Review of minibinder substitutions against ThiS

The target was bacterial ThiS, a small sulfur carrier protein of thiamine biosynthesis. Its binding site combined largely nonpolar strands and loops with an arginine-rich helix.

Target sequence: MSAVLHINGREEPLSAASVAELLAARGIAEGTPGVAVALNGAVVPRRRWHETPLQPGDSLEIVRPIQGG

Starting binder, 81 residues: GALELVRAIRREVRRPKRAAEYVRQLQRRFPRDRVVSNTLESIEETLGIPGYNAGLQDTVLTLVRRLDRAVRRALRAAANQ

Binder helix 3 lay along target Val43, Pro45, Arg46 and Arg47, while helix 4 covered target Gly34, Ala36, Ala38, Glu61, Val63 and Pro65. All structures were computed, and binding changes reflect a model's assessment of each interface rather than measurements. Every substitution was in the binder, and each design was built on and compared with the baseline, the best design up to that point.

Design 1. Applied to the starting binder, p.Glu45Trp yielded a far looser predicted binder. Glu45, in helix 3, had packed against target Arg46 and formed a salt bridge with it. The variant could not be placed reliably, plausibly because tryptophan removed the complementary charge and added bulk.

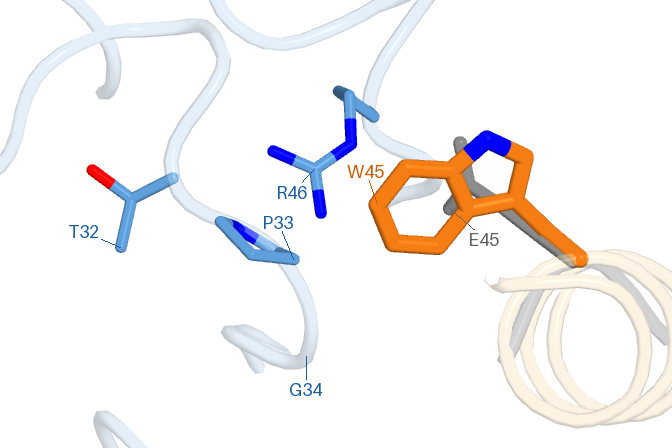
The p.Glu45Trp variant laid onto the earlier pose, with the old side chain gray, the new one orange, and target Thr32, Pro33, Gly34 and Arg46 blue. Only one of the repeated predictions is pictured each time, with dashes for its possible hydrogen bonds; the discussion ignores those that don't recur across predictions.

Design 2. In the modelled complex, p.Ile49Asn was an affinity-enhancing change. Loop residue Ile49 had rested on target Pro33, which asparagine only grazed. However, binder Leu56 gained packing against target Pro33 and Gly34, and binder Thr59 against Gly34, suggesting that helix 4 could now settle closer. This became the baseline.

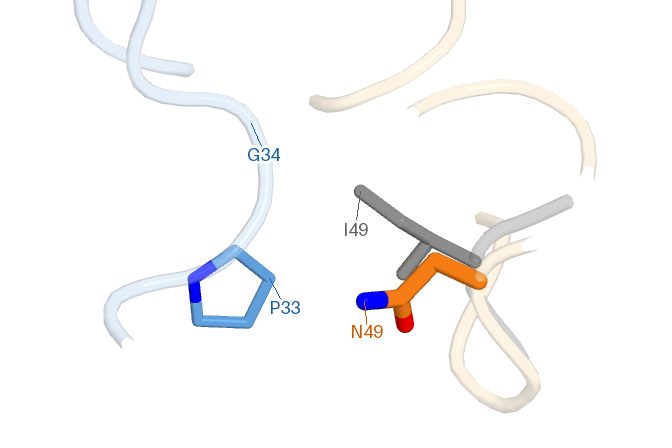
Substitution p.Ile49Asn beside target Pro33 and Gly34.

Design 3. With p.Thr59Val, predicted binding went down sharply. Thr59, in helix 4, had packed against target Gly34 and hydrogen-bonded to its backbone. Valine is similar in size but lacks the hydroxyl, which may explain why no dependable pose emerged in this background.

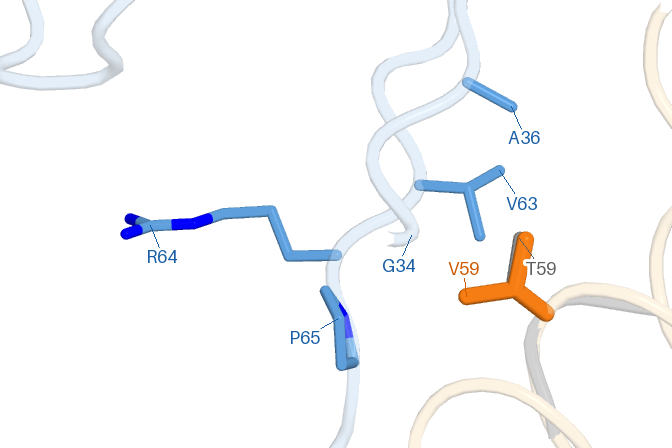
The p.Thr59Val variant laid onto the earlier pose, near target Gly34, Val63 and Pro65.

Design 4. The computed affinity of p.Gly55Arg came out behind the baseline. Gly55, in helix 4, had only brushed target Pro65 and Ile66, whereas arginine packed against both. The added contacts did not explain the decline.

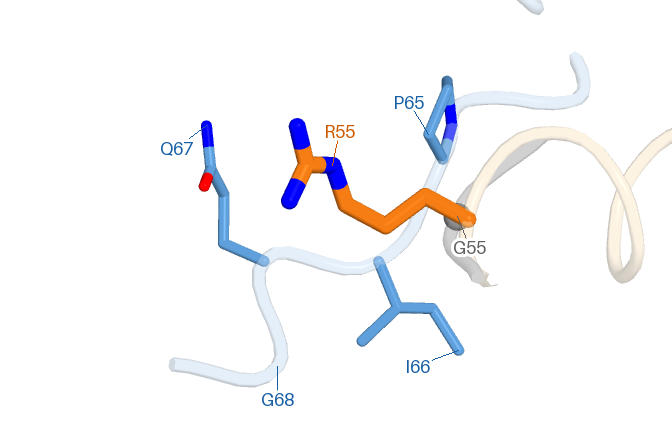
Substitution p.Gly55Arg beside target Pro65 through Gly68.

Design 5. Introducing p.Gly55Tyr yielded a looser binder in the prediction. Tyrosine lay against target Pro65, Ile66 and Gln67, reaching further than glycine had. As with arginine, covering more of the target's tail brought no benefit.

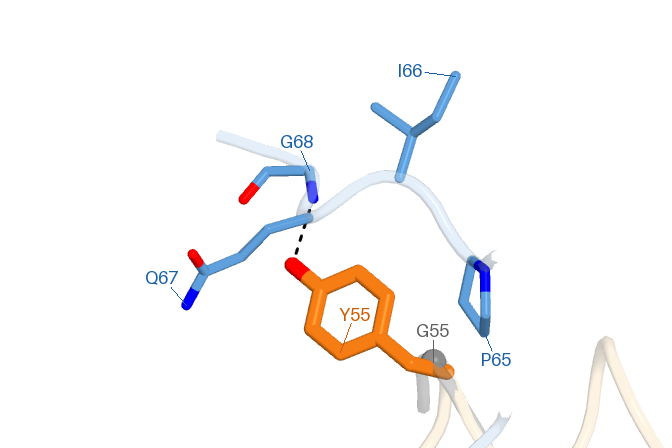
Substitution p.Gly55Tyr beside target Pro65 through Gly68.

Design 6. Together, p.Lys17Arg, p.Glu45Asp and p.Thr59Val were predicted to reduce affinity. Position 17, in helix 2, made no stable target contact either way. The shorter Asp45 kept the salt bridge to target Arg46 but lost the packing. Val59 exchanged target Gly34 for Val63, Arg64 and Pro65, and binder Leu56 lost its packing against target Pro33. The setback was milder than with p.Thr59Val alone, for reasons the contacts left unclear.

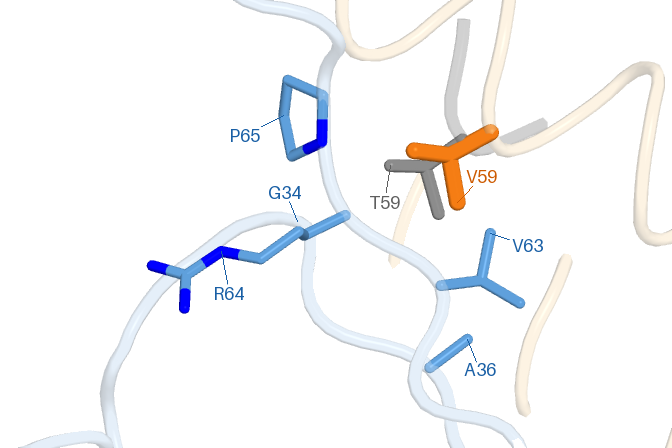
Substitution p.Thr59Val among target Gly34, Val63, Arg64 and Pro65.

Design 7. With p.Arg66Tyr, modelled binding went up. Arg66, in helix 4, had formed a salt bridge with target Glu61 and a hydrogen bond to the Gly41 backbone. Tyrosine instead packed against target Ala38, Gly41 and Val43, a nonpolar patch that apparently suited a broad ring. Tyr66 joined Asn49 in the baseline.

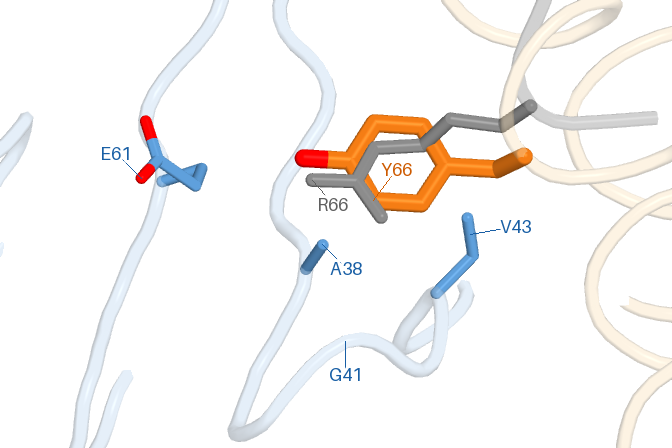
Substitution p.Arg66Tyr among target Ala38, Gly41, Val43 and Glu61.

Design 8. The expected affinity of p.Tyr66His came out about even with the baseline. The smaller ring stayed against target Val43, gave up Ala38 and Gly41, and hydrogen-bonded to Glu61. That bond may have offset the lost packing. Tyr66 was retained.

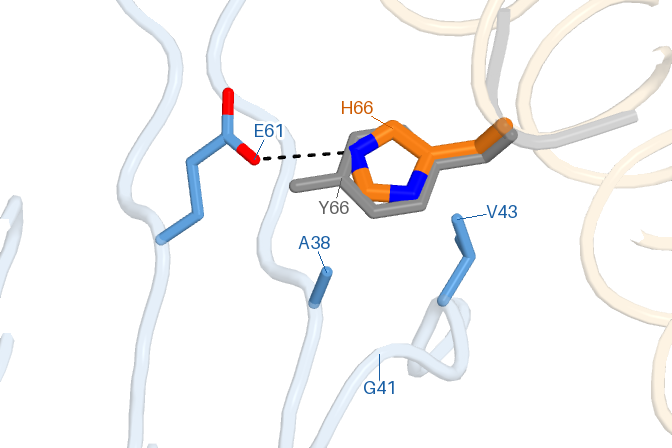
Substitution p.Tyr66His among target Ala38, Gly41, Val43 and Glu61.

Design 9. Applied to helix 3, p.Val35Lys, p.Glu41Met and p.Ser42Leu yielded a much looser predicted binder, with no reliable placement. Binder Glu41 had packed against target Pro45 and Arg47 and paired with the arginine's charge. Binder Val35 had skimmed target Ala42, and binder Ser42 had skimmed target Val43 through Pro45. A lost salt bridge or crowding by leucine could have been responsible, but neither was isolated.

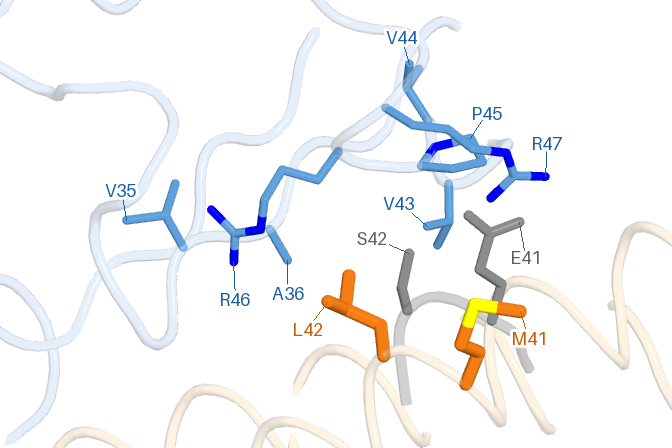
Substitutions p.Ser42Leu and p.Glu41Met near target Val43 through Arg47.

Design 10. In the computed complex, combining p.Glu41Asp, p.Glu45Asp and p.Gly55Arg was an affinity-reducing change. The aspartates kept their salt bridges to target Arg47 and Arg46, respectively, but lost the packing of the longer glutamates. Arg55 rested on target Pro65, which glycine had scarcely reached. Because p.Gly55Arg had already been unfavorable alone, the shorter acids could not be assigned the blame.

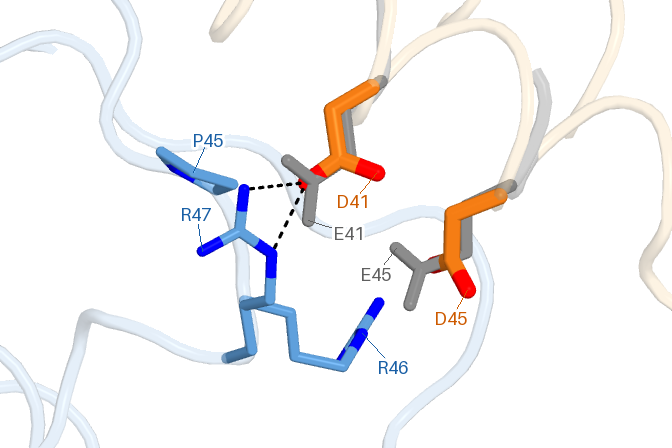
Substitutions p.Glu41Asp and p.Glu45Asp beside target Pro45, Arg46 and Arg47.

Design 11. With p.Gly55Leu, predicted binding stayed roughly put. Leucine turned a glancing contact with target Pro65 into nonpolar packing, which was tolerated but offered no clear advantage. The baseline kept Gly55.

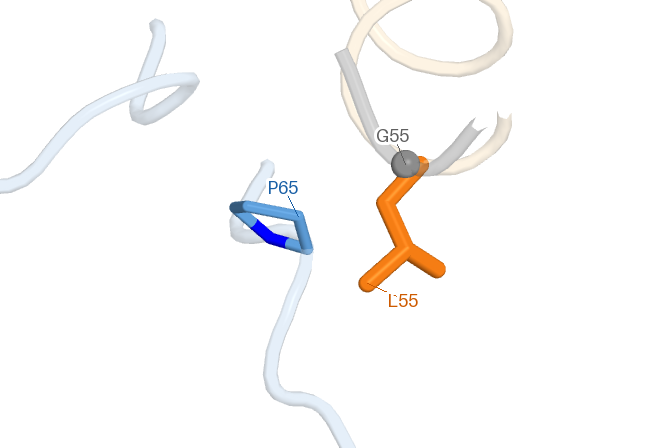
Substitution p.Gly55Leu beside target Pro65.

Design 12. The modelled affinity of the variant carrying p.Arg18Ser, p.Tyr52Phe and p.Tyr66Arg came out far behind the baseline. Arg66 recovered its polar bonds to target Gly41 and Glu61 but, of tyrosine's packing partners, retained only Ala38. Reversing design 7 probably contributed. Binder positions 18, in helix 2, and 52, in a loop, had no persistent target contact before or after, so any effect of theirs was presumably indirect.

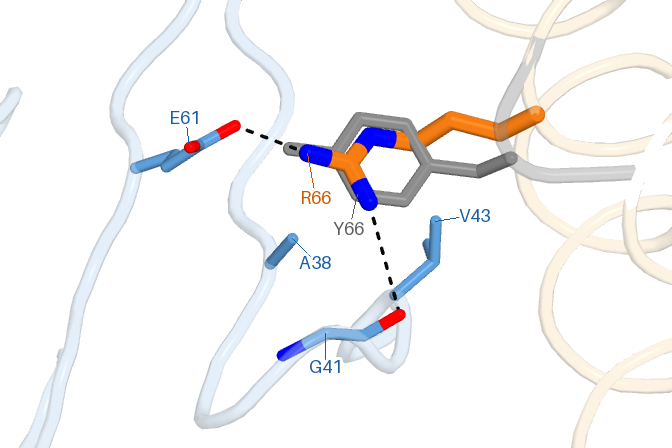
Substitution p.Tyr66Arg among target Ala38, Gly41, Val43 and Glu61.

Design 13. Introducing p.Asn38Val, p.Asn53His and p.Thr59Ala yielded a binder expected to be far looser, and its pose was uncertain. Asn38, in helix 3, had rested on target Pro45, while loop residue Asn53 had no regular target partner. Alanine could not preserve the hydrogen bond from Thr59 to target Gly34, a plausible cause that could not be separated from the other changes.

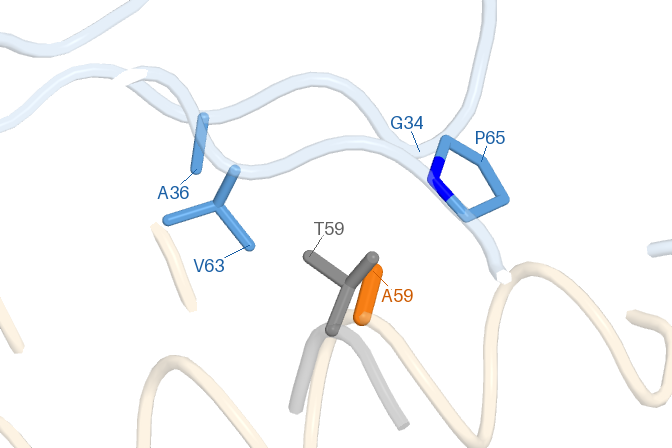
Substitution p.Thr59Ala among target Gly34, Ala36, Val63 and Pro65.

Design 14. Together, p.Thr46Ile, p.Asn49Thr and p.Thr59Val were predicted to enhance affinity. In helix 3, Ile46 packed against target Gly34, where threonine had made no lasting contact. Val59 gave up the Gly34 hydrogen bond and packing to lie against target Val63, Arg64 and Pro65. Thr49 remained peripheral, brushing target Gly34 as well as Pro33, and binder Arg34 came near the like-charged target Arg48. Ile46 may have compensated at Gly34 for a valine that had fared poorly before, although no variant isolated this. All three substitutions entered the baseline.

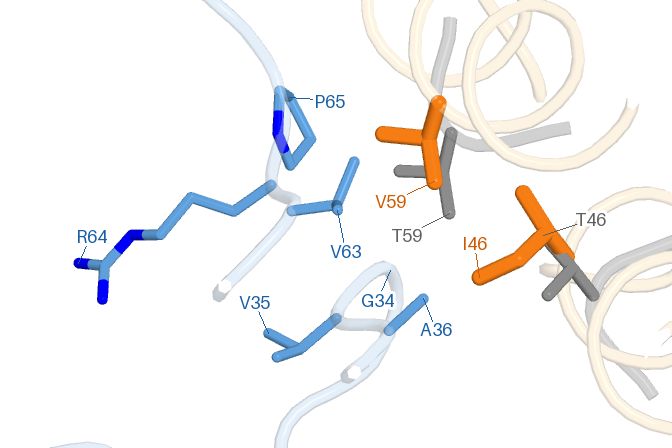
Substitutions p.Thr59Val and p.Thr46Ile among target Gly34, Val63, Arg64 and Pro65.

Design 15. With p.Leu56Met, computed binding held about steady. In helix 4, methionine kept leucine's contact with target Gly34 and traded Pro65 for Pro33, apparently an even exchange of nonpolar surfaces. Leu56 remained.

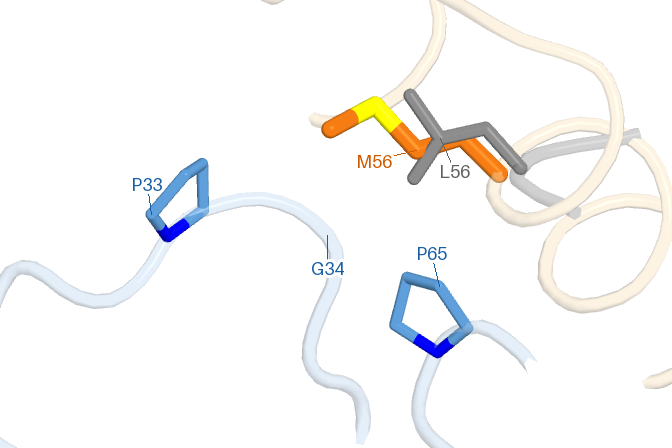
Substitution p.Leu56Met beside target Pro33, Gly34 and Pro65.

Design 16. The predicted affinity of p.Val35Met came out roughly level with the baseline. The longer side chain grazed target Gly41 in addition to Ala42, probably too lightly to matter. The binder kept Val35.

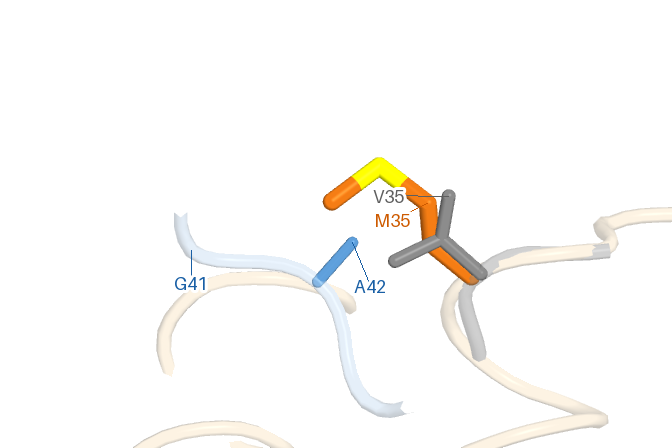
Substitution p.Val35Met beside target Gly41 and Ala42.

Design 17. Applied together, p.Asn38Ile, p.Thr62Asn and p.Tyr66Leu yielded a far looser binder in the model. Ile38 added target Val43 to the existing Pro45 contact, and Asn62, in helix 4, still met target Val63. Leu66 hardly reached target Ala38, Gly41, Val43 and Glu61, against which the baseline tyrosine had packed while hydrogen-bonding to Glu61. Binder Glu41 and Glu45 also lost their packing. Both the missing ring and a shift along helix 3 may have contributed.

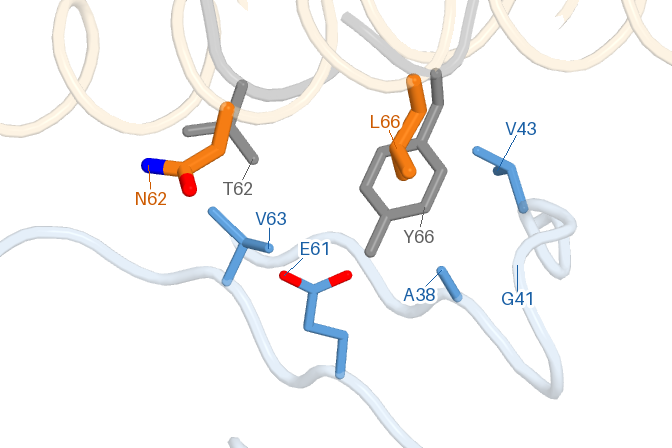
Substitutions p.Tyr66Leu and p.Thr62Asn near target Ala38, Gly41, Val43, Glu61 and Val63.

Design 14 was the best overall. It differed from the start by p.Thr46Ile, p.Ile49Thr, p.Thr59Val and p.Arg66Tyr, had a confidently modelled interface, and was predicted to bind far better.

Final sequence: GALELVRAIRREVRRPKRAAEYVRQLQRRFPRDRVVSNTLESIEEILGTPGYNAGLQDVVLTLVRYLDRAVRRALRAAANQ

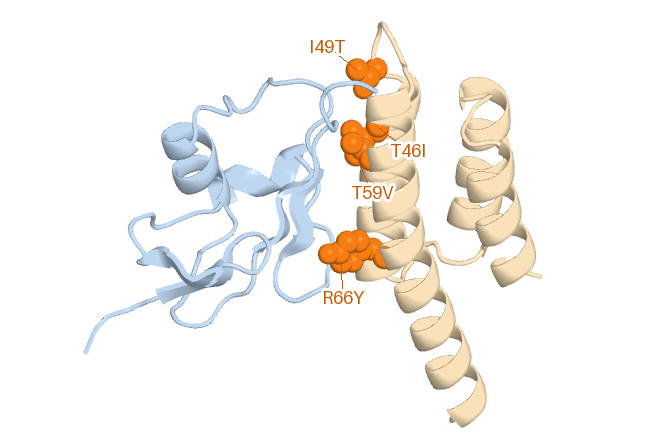
The final complex, with the target pale blue, the binder pale orange, and side chains that differ from the start as orange spheres.

On binder helix 3, the predictions favored glutamates at 41 and 45, which supplied both charge pairing and packing at target Arg47 and Arg46. On helix 4, they favored a ring with a polar group at 66, tyrosine or histidine, facing target Val43 and Glu61. Position 59 depended on its neighbors: threonine bonded to target Gly34 was preferred until valine arrived with Ile46 and Thr49, covering both Gly34 and target Val63 through Pro65. Leucine or methionine served at 56, and a small polar residue suited 49. Binder Asn38, Thr39, Thr62 and Leu63 completed the packing, though none was varied alone.

The predictions argued against removing the helix 3 acids, giving up the ring at 66, or dropping the Thr59 hydroxyl on its own. Enlarging side chains at the rim, at binder positions 35 and 55, was neutral at best, and arginine or tyrosine at 55 lowered predicted binding despite touching more of ThiS.